# Designing a minibinder for a DUF1844 protein

The target is a DUF1844 domain-containing protein from a Planctomycetota bacterium.

Target sequence: MSDTVPPATFLNFLSGLASQALMQFGEIPSPITGERAVNPAYARYTVQLLEVLAQKTAGNRSPEEETYLMAMLTDLRSRLELLPPAERP

Starting minibinder: DSSSAEIRERLFELMLEFFLDYEFLDLIRRFMLARARARRARREGEGDDDDDDDVAEEAERSIADALRQMRRYVAKMREFYEYLLNTQ

In silico complex, binder last:
Amino acid sequence: MSDTVPPATFLNFLSGLASQALMQFGEIPSPITGERAVNPAYARYTVQLLEVLAQKTAGNRSPEEETYLMAMLTDLRSRLELLPPAERP
Amino acid sequence: DSSSAEIRERLFELMLEFFLDYEFLDLIRRFMLARARARRARREGEGDDDDDDDVAEEAERSIADALRQMRRYVAKMREFYEYLLNTQ
């Protein structure tokens, strides 16, 4: 593990959210349980949060940030479609 | 009761280490970009082009390697927090 704190950047913030999404999609295990599990409600929430961030930062992203955010959203949206449908309220 | 407090302490420590670990954040970024690249190449290369297959194979290998590294990293983090839990 690195002993240096990463810079506070939008890219690093996005990577933190991506790690949560990967856990919620069951791609990496939770360090708390040690197990991989799909958490559809949380996965959907995390993608929705990324959508809000995309909207709130529109027109104010560097090319690198744009590329990463769009790649992340495209991938995670595609994975959402593979999840069981959420129950309707 | 005491296990609830230990879980909350572990969550706080994991959050700090997880979101503040540059190596892990870099692995996540590389994984997400590689997978997006592979998906785009697969869509555009749905025709029979063997050269595109070599690029897709390298991307898939890179994705698998990054995934293994991420899983190993999380396992180490869990071992560390289990150690802290057991020294109380």

All structures and binding effects here were computed rather than measured, and they may be mistaken.

## Helix 2 and the target's loops

The first trial, D21Y+R35Q+R78Q, ranked worse than the parent, meaning the best design so far. Binder R35 had formed salt bridges with target E27 and D75, and binder R78 had hydrogen-bonded to the backbone of target P31 and I32. Binder D21 only grazed the target. Glutamine cannot form a salt bridge, which may have mattered at position 35, but the variant could not be placed reliably on the target.

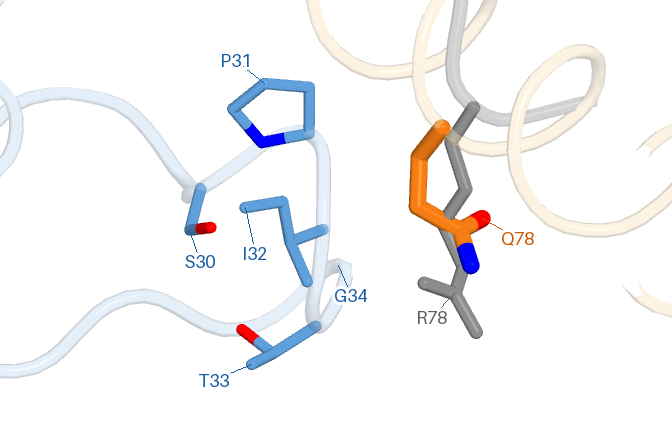
R78Q beside target residues S30 to G34, with the old side chain in gray, the new one in orange and the target's residues in blue. Only one of the repeated predictions is pictured each time, with dashes for its possible hydrogen bonds; the discussion ignores those that don't recur across predictions.

Y22F+L25M+R35M also weakened the modelled interaction. In the parent, binder Y22 lay against target P6 and P7, and binder L25 against target P6, N12 and S15. The first two edits were conservative, while the third again removed the charge at position 35. That shared loss was suggestive, though the new binding geometry was too uncertain to confirm a cause.

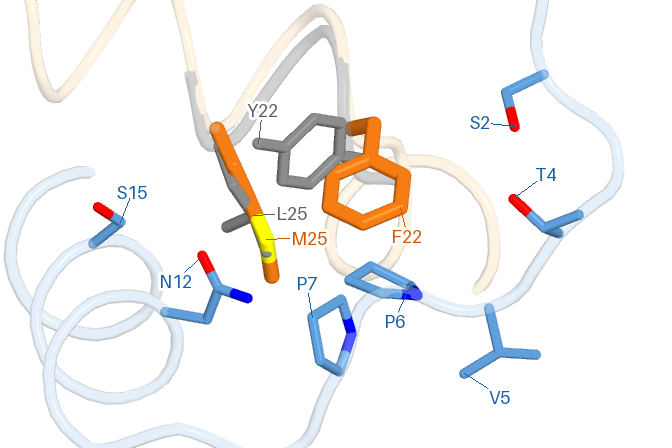
L25M and Y22F near target P6, P7, N12 and S15.

## Around target L22

R10L+E23K+F31N made a far poorer predicted binder, with no dependable placement. Binder R10 and E23 had made no lasting contact with the target, whereas binder F31 had rested on target L22. A small, polar asparagine is a poor cover for a leucine, so F31N was the likeliest culprit.

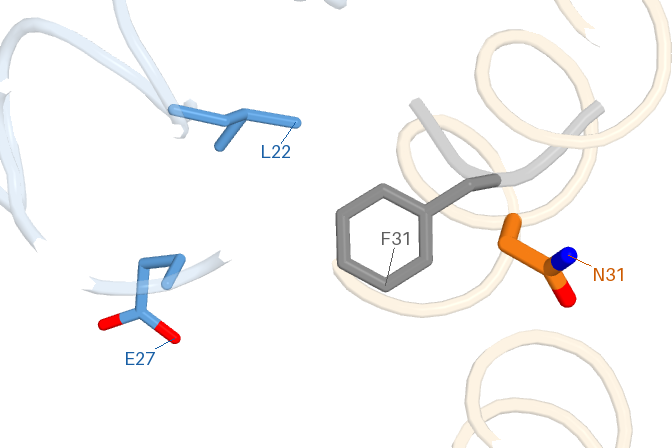
F31N with target L22 and E27.

The predicted effect of L20M+F31E was strongly negative too, and the complex was again unresolved. Binder L20 had touched target P6, and methionine kept that position hydrophobic. Glutamate, however, put a charge where a ring had met target L22. Both trials with a polar residue at binder position 31 were consistent with a need for a nonpolar one.

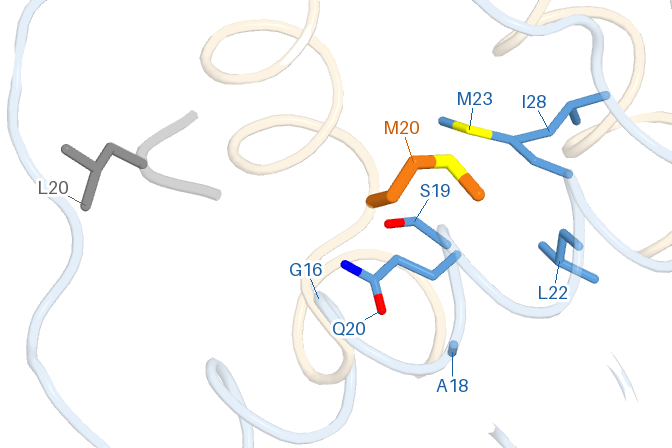
L20M, with the variant laid onto the earlier design's pose and target G16, S19, L22 and M23 among the residues drawn.

## The target's helical face

R29K+R78V ranked about level with the parent and was not kept. Binder K29 preserved the arginine's salt bridge with target E64 and its contact with target Y68. Binder V78 gave up the hydrogen bonds to the target loop, while binder L67 gained contacts with target I28 and P29 and other contacts shifted. Lysine appeared to be a workable substitute, and the bonds from position 78 did not seem essential.

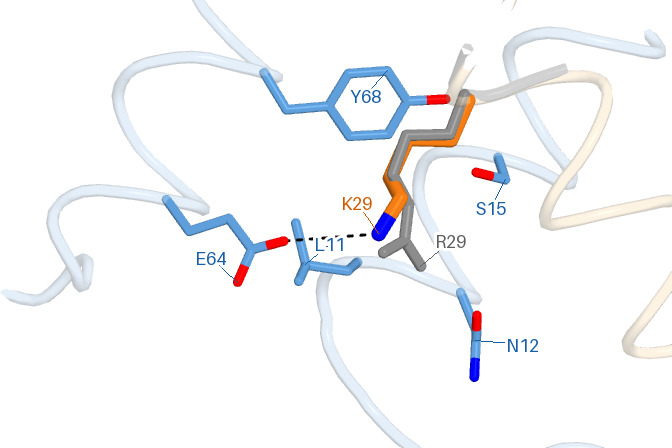
R29K near target E64 and Y68.

With F18Y+I28S+M70W, the modelled interaction became much weaker. All three edits altered hydrophobic contacts: binder F18 with target M23, binder I28 with target S15, A18 and S19, and binder M70 with target L22 and I28. Serine could have left a gap and tryptophan could have crowded its neighbors, but no trustworthy structure emerged to show either.

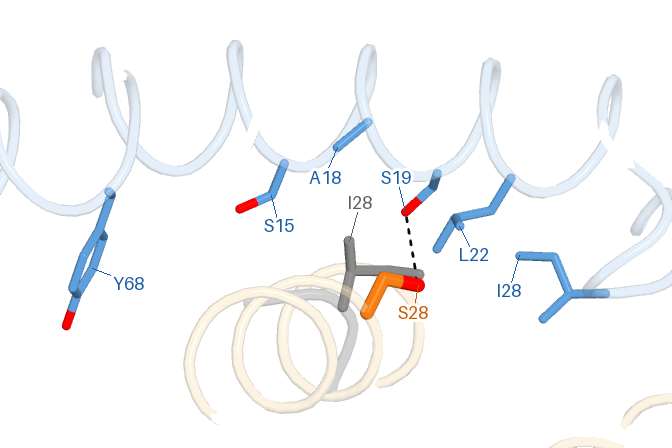
I28S facing target S15, A18, S19 and L22.

R29N+R39K+M77K ranked far worse, and its position on the target was uncertain. Asparagine could not maintain binder R29's salt bridge with target E64. Lysine kept the charge of binder R39, which had paired with target D75 and hydrogen-bonded to target S78, but shortened its reach. Binder M77 had only brushed target M1 and P31, so a charge there might instead have disturbed the binder's own fold.

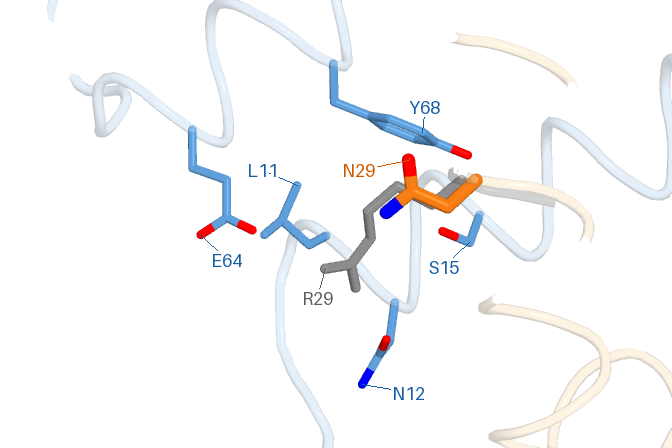
R29N with target E64 and Y68.

## The pocket at target M72 and its rim

M32F+V74I gave a better predicted binder and became the parent. Binder F32 occupied the methionine's pocket, among target A18, L22, Y68, M72, D75 and L76. Binder I74 kept the valine's contacts with target P29 and P31 and also reached target I28. Nearby, binder R39 gained a hydrogen bond to the backbone of target A71, and target E27 switched its salt bridge from binder R35 to binder R71. A rigid ring and a slightly larger branched side chain may both have improved the fit, but neither was tested alone.

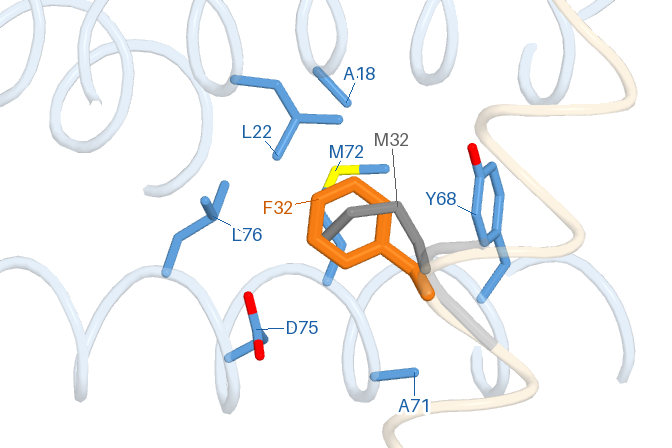
M32F among target A18, L22, Y68, M72, D75 and L76.

E23F+R29A had a negative predicted effect. Binder A29 still touched target Y68 but lost the salt bridge with target E64. Binder F23 found no stable partner to compensate, and binder F18 lost contact with target P31. The missing charge pair was a plausible cause, given that lysine had retained it in a variant that held level.

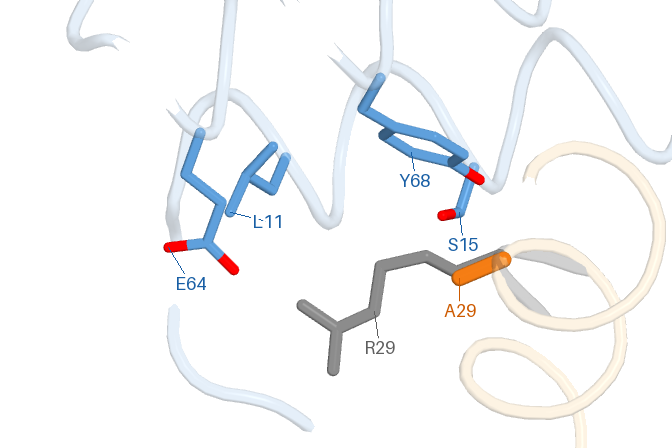
R29A near target E64 and Y68.

L20I+F24Y ranked worse. Binder I20 still met target P6, and binder Y24 added a hydrogen bond to target S19 while staying against it. Elsewhere, the contacts of binder F18, M70 and R71 with target P31, I28 and E27, respectively, were lost. A new hydrogen bond does not guarantee a gain, and this one may have come with a looser hold on the target loop.

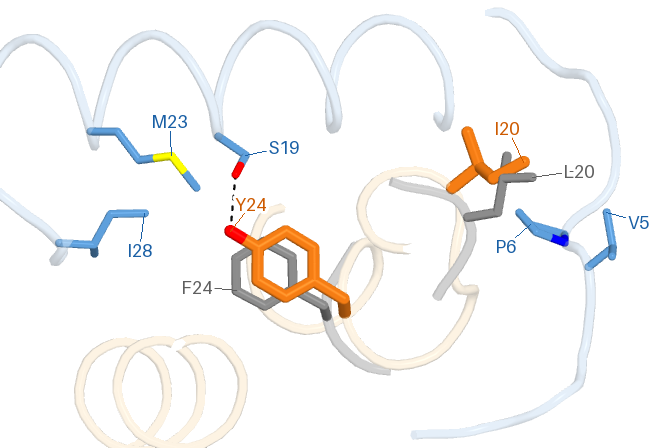
F24Y and L20I with target P6, S19 and M23.

D21I+L33F+R39F was a much poorer predicted binder. Binder F33 extended the leucine's contact with target Y68 to include T67, but binder I21 and F39 did not engage the target. Gone were binder R39's salt bridge with target D75 and its backbone hydrogen bond to target A71, along with the bridge from binder R29 to target E64. Extra hydrophobic bulk apparently could not replace those polar links.

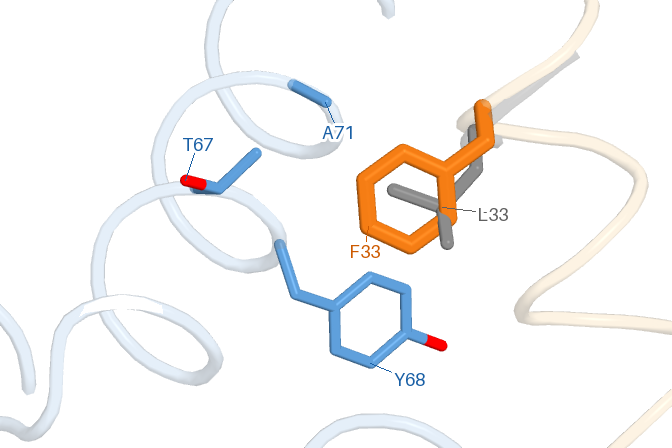
L33F beside target T67, Y68 and A71.

The modelled interaction weakened sharply with F32P+L67I, leaving no credible binding geometry. Binder L67 had been at the fringe, near target E27 and I28, while binder F32 filled the pocket. Proline removes the ring and lacks the backbone NH that a helix relies on, so it probably both emptied the pocket and distorted the binder's helix 2.

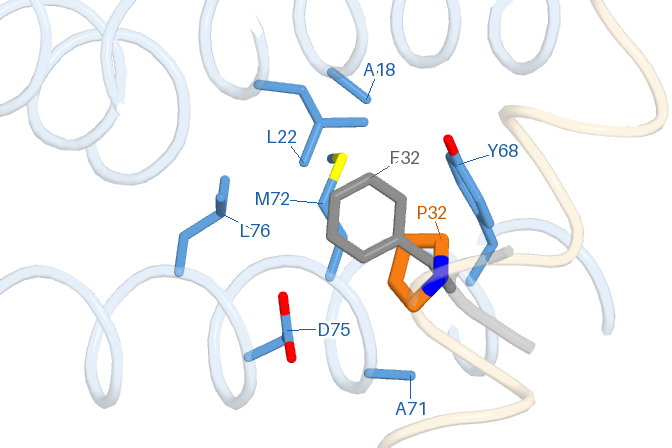
F32P with target A18, L22, Y68, M72 and L76.

F24Y+F32Y+R39K also ranked far worse and could not be placed with confidence. Tyrosine at binder position 32 would bring a hydroxyl into a largely nonpolar pocket, where it might lack a partner. However, F24Y and R39K had each appeared in an earlier losing variant, so the blame could not be assigned.

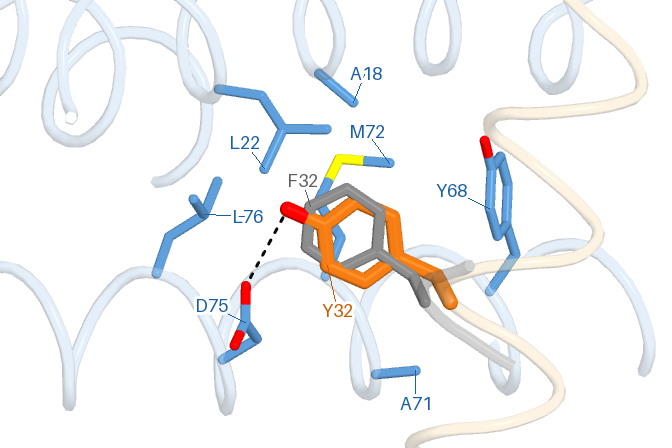
F32Y among target A18, L22, M72, D75 and L76.

For E23P+R39M, the predicted effect was negative. Binder M39 only skimmed target T74, without the arginine's links to target A71 and D75. Binder P23 had no lasting target contact, and sat near the start of helix 2, where proline is more easily tolerated. As with phenylalanine, the result suggested that a nonpolar side chain suited position 39 poorly.

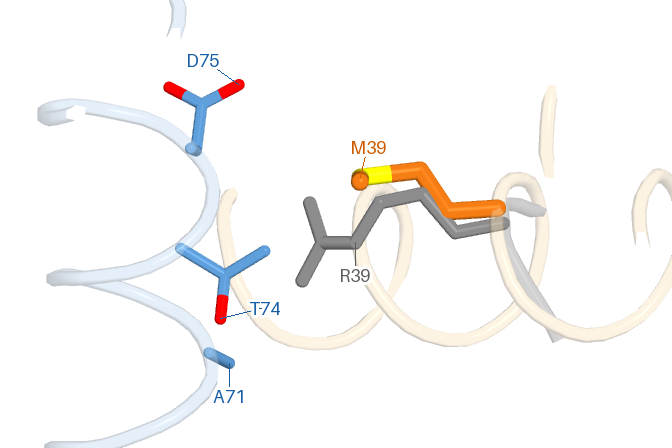
R39M near target A71, T74 and D75.

R29L+F32W produced a far poorer predicted binder whose placement was unreliable. Leucine removed the binder's charge opposite target E64, and tryptophan asked the pocket to accept a larger double ring. Either could have hurt.

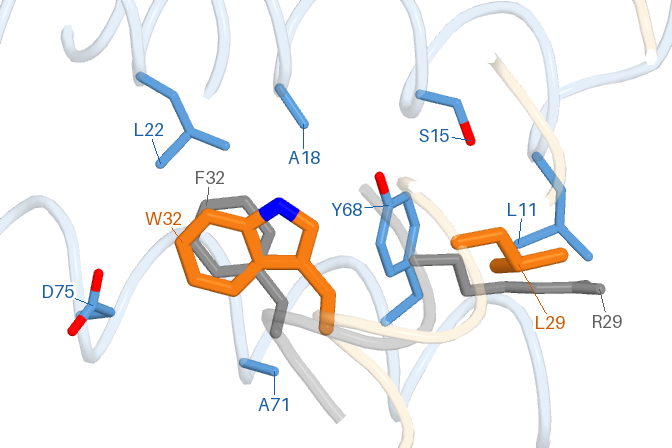
F32W and R29L with target S15, A18, L22, Y68 and D75.

R29Y+F32W likewise ranked far worse, again without a settled complex. Tyrosine could no more form a salt bridge with target E64 than leucine could. Both tryptophan variants fared worse than the one carrying R29A, hinting that the pocket was too small for this ring, although F32W was never isolated.

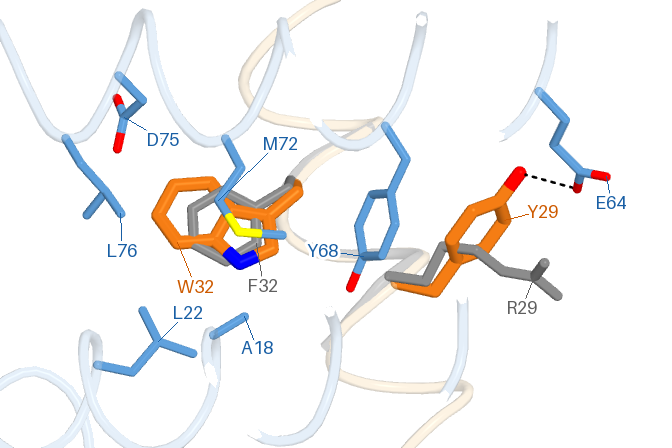
F32W and R29Y with target L22, E64, Y68, M72 and L76.

## Helix 3 and the loop around target P31

E17R+R78H strengthened the modelled interaction, and both edits were carried forward. In the parent, binder R78 lay along target P31, T33 and G34 and hydrogen-bonded to the backbone of target I32. Binder H78 kept those contacts and added backbone hydrogen bonds to target P31 and G34, so its compact polar ring seemed to suit the loop. Binder R17 had no persistent partner in this model, but the charge reversal could still have helped near the target's acidic N-terminus.

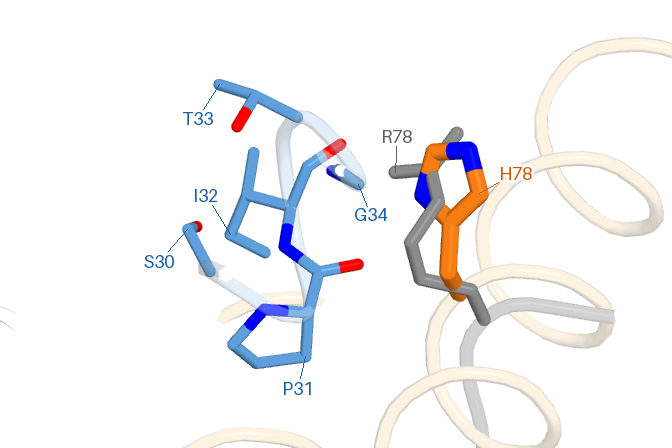
R78H beside target S30, P31, I32, T33 and G34.

F19E+M77Y+Y81M ranked better and replaced the parent. Binder M81 touched target P31 as well as the I32 that tyrosine had reached, perhaps because a flexible chain could follow the loop more closely. Binder Y77 lay against target M1, as methionine had. Yet binder E19 gave up the ring's contact with target G16, and binder M70 lost target L22, so the contacts did not fully explain the gain.

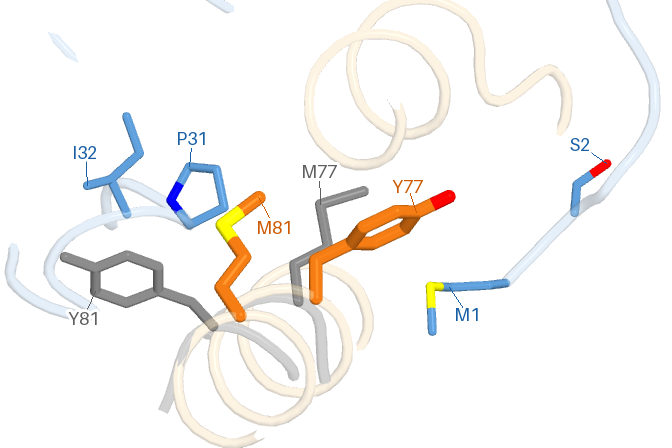
Y81M and M77Y with target M1, S2, P31 and I32.

## The whole interface

The best design overall carried E17R+F19E+M32F+V74I+M77Y+R78H+Y81M. It was a far better predicted binder than the starting design, with a confidently modelled interface in which binder R17 formed a salt bridge with target D3.

Final sequence: DSSSAEIRERLFELMLRFELDYEFLDLIRRFFLARARARRARREGEGDDDDDDDVAEEAERSIADALRQMRRYIAKYHEFMEYLLNTQ

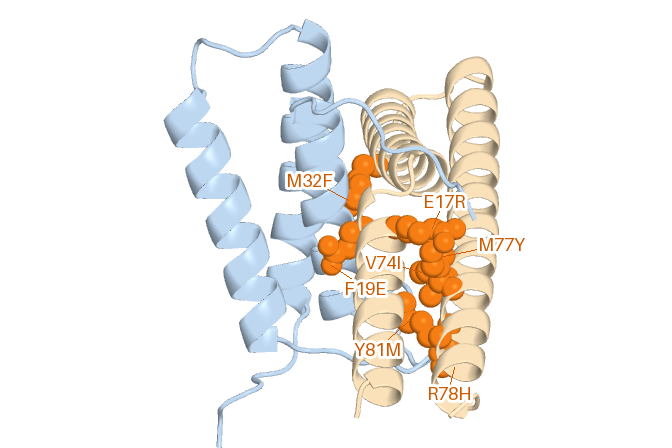
The final complex, with the target in pale blue, the binder in pale orange and the side chains that differ from the start as orange spheres.

## What this target wants

The predictions favor a hydrophobic stripe on the binder's helix 2, formed by L25, I28, F31 and F32 against the target's helices. Phenylalanine at position 32 suited the pocket lined by target A18, L22, M72 and L76, and methionine also fitted. Variants with proline, tyrosine or tryptophan there ranked far worse, as did those with polar residues at 28 or 31, though always alongside other edits.

Around that stripe, the models favor positive side chains: arginine or lysine at binder position 29 for target E64, and arginine at 35 and 39 near target D75 and the A71 backbone. Every variant that neutralized one of these ranked worse, and lysine at 39 appeared only in losing variants.

On the binder's helix 3, the predictions favor close contact with the target loop from E27 to G34: arginine at 71 for target E27, isoleucine at 74 and methionine at 81 for the nonpolar side chains, and histidine at 78 for the exposed backbone. They argue against trading the salt bridges for hydrophobic bulk, or chasing a new hydrogen bond at the expense of the loop contacts.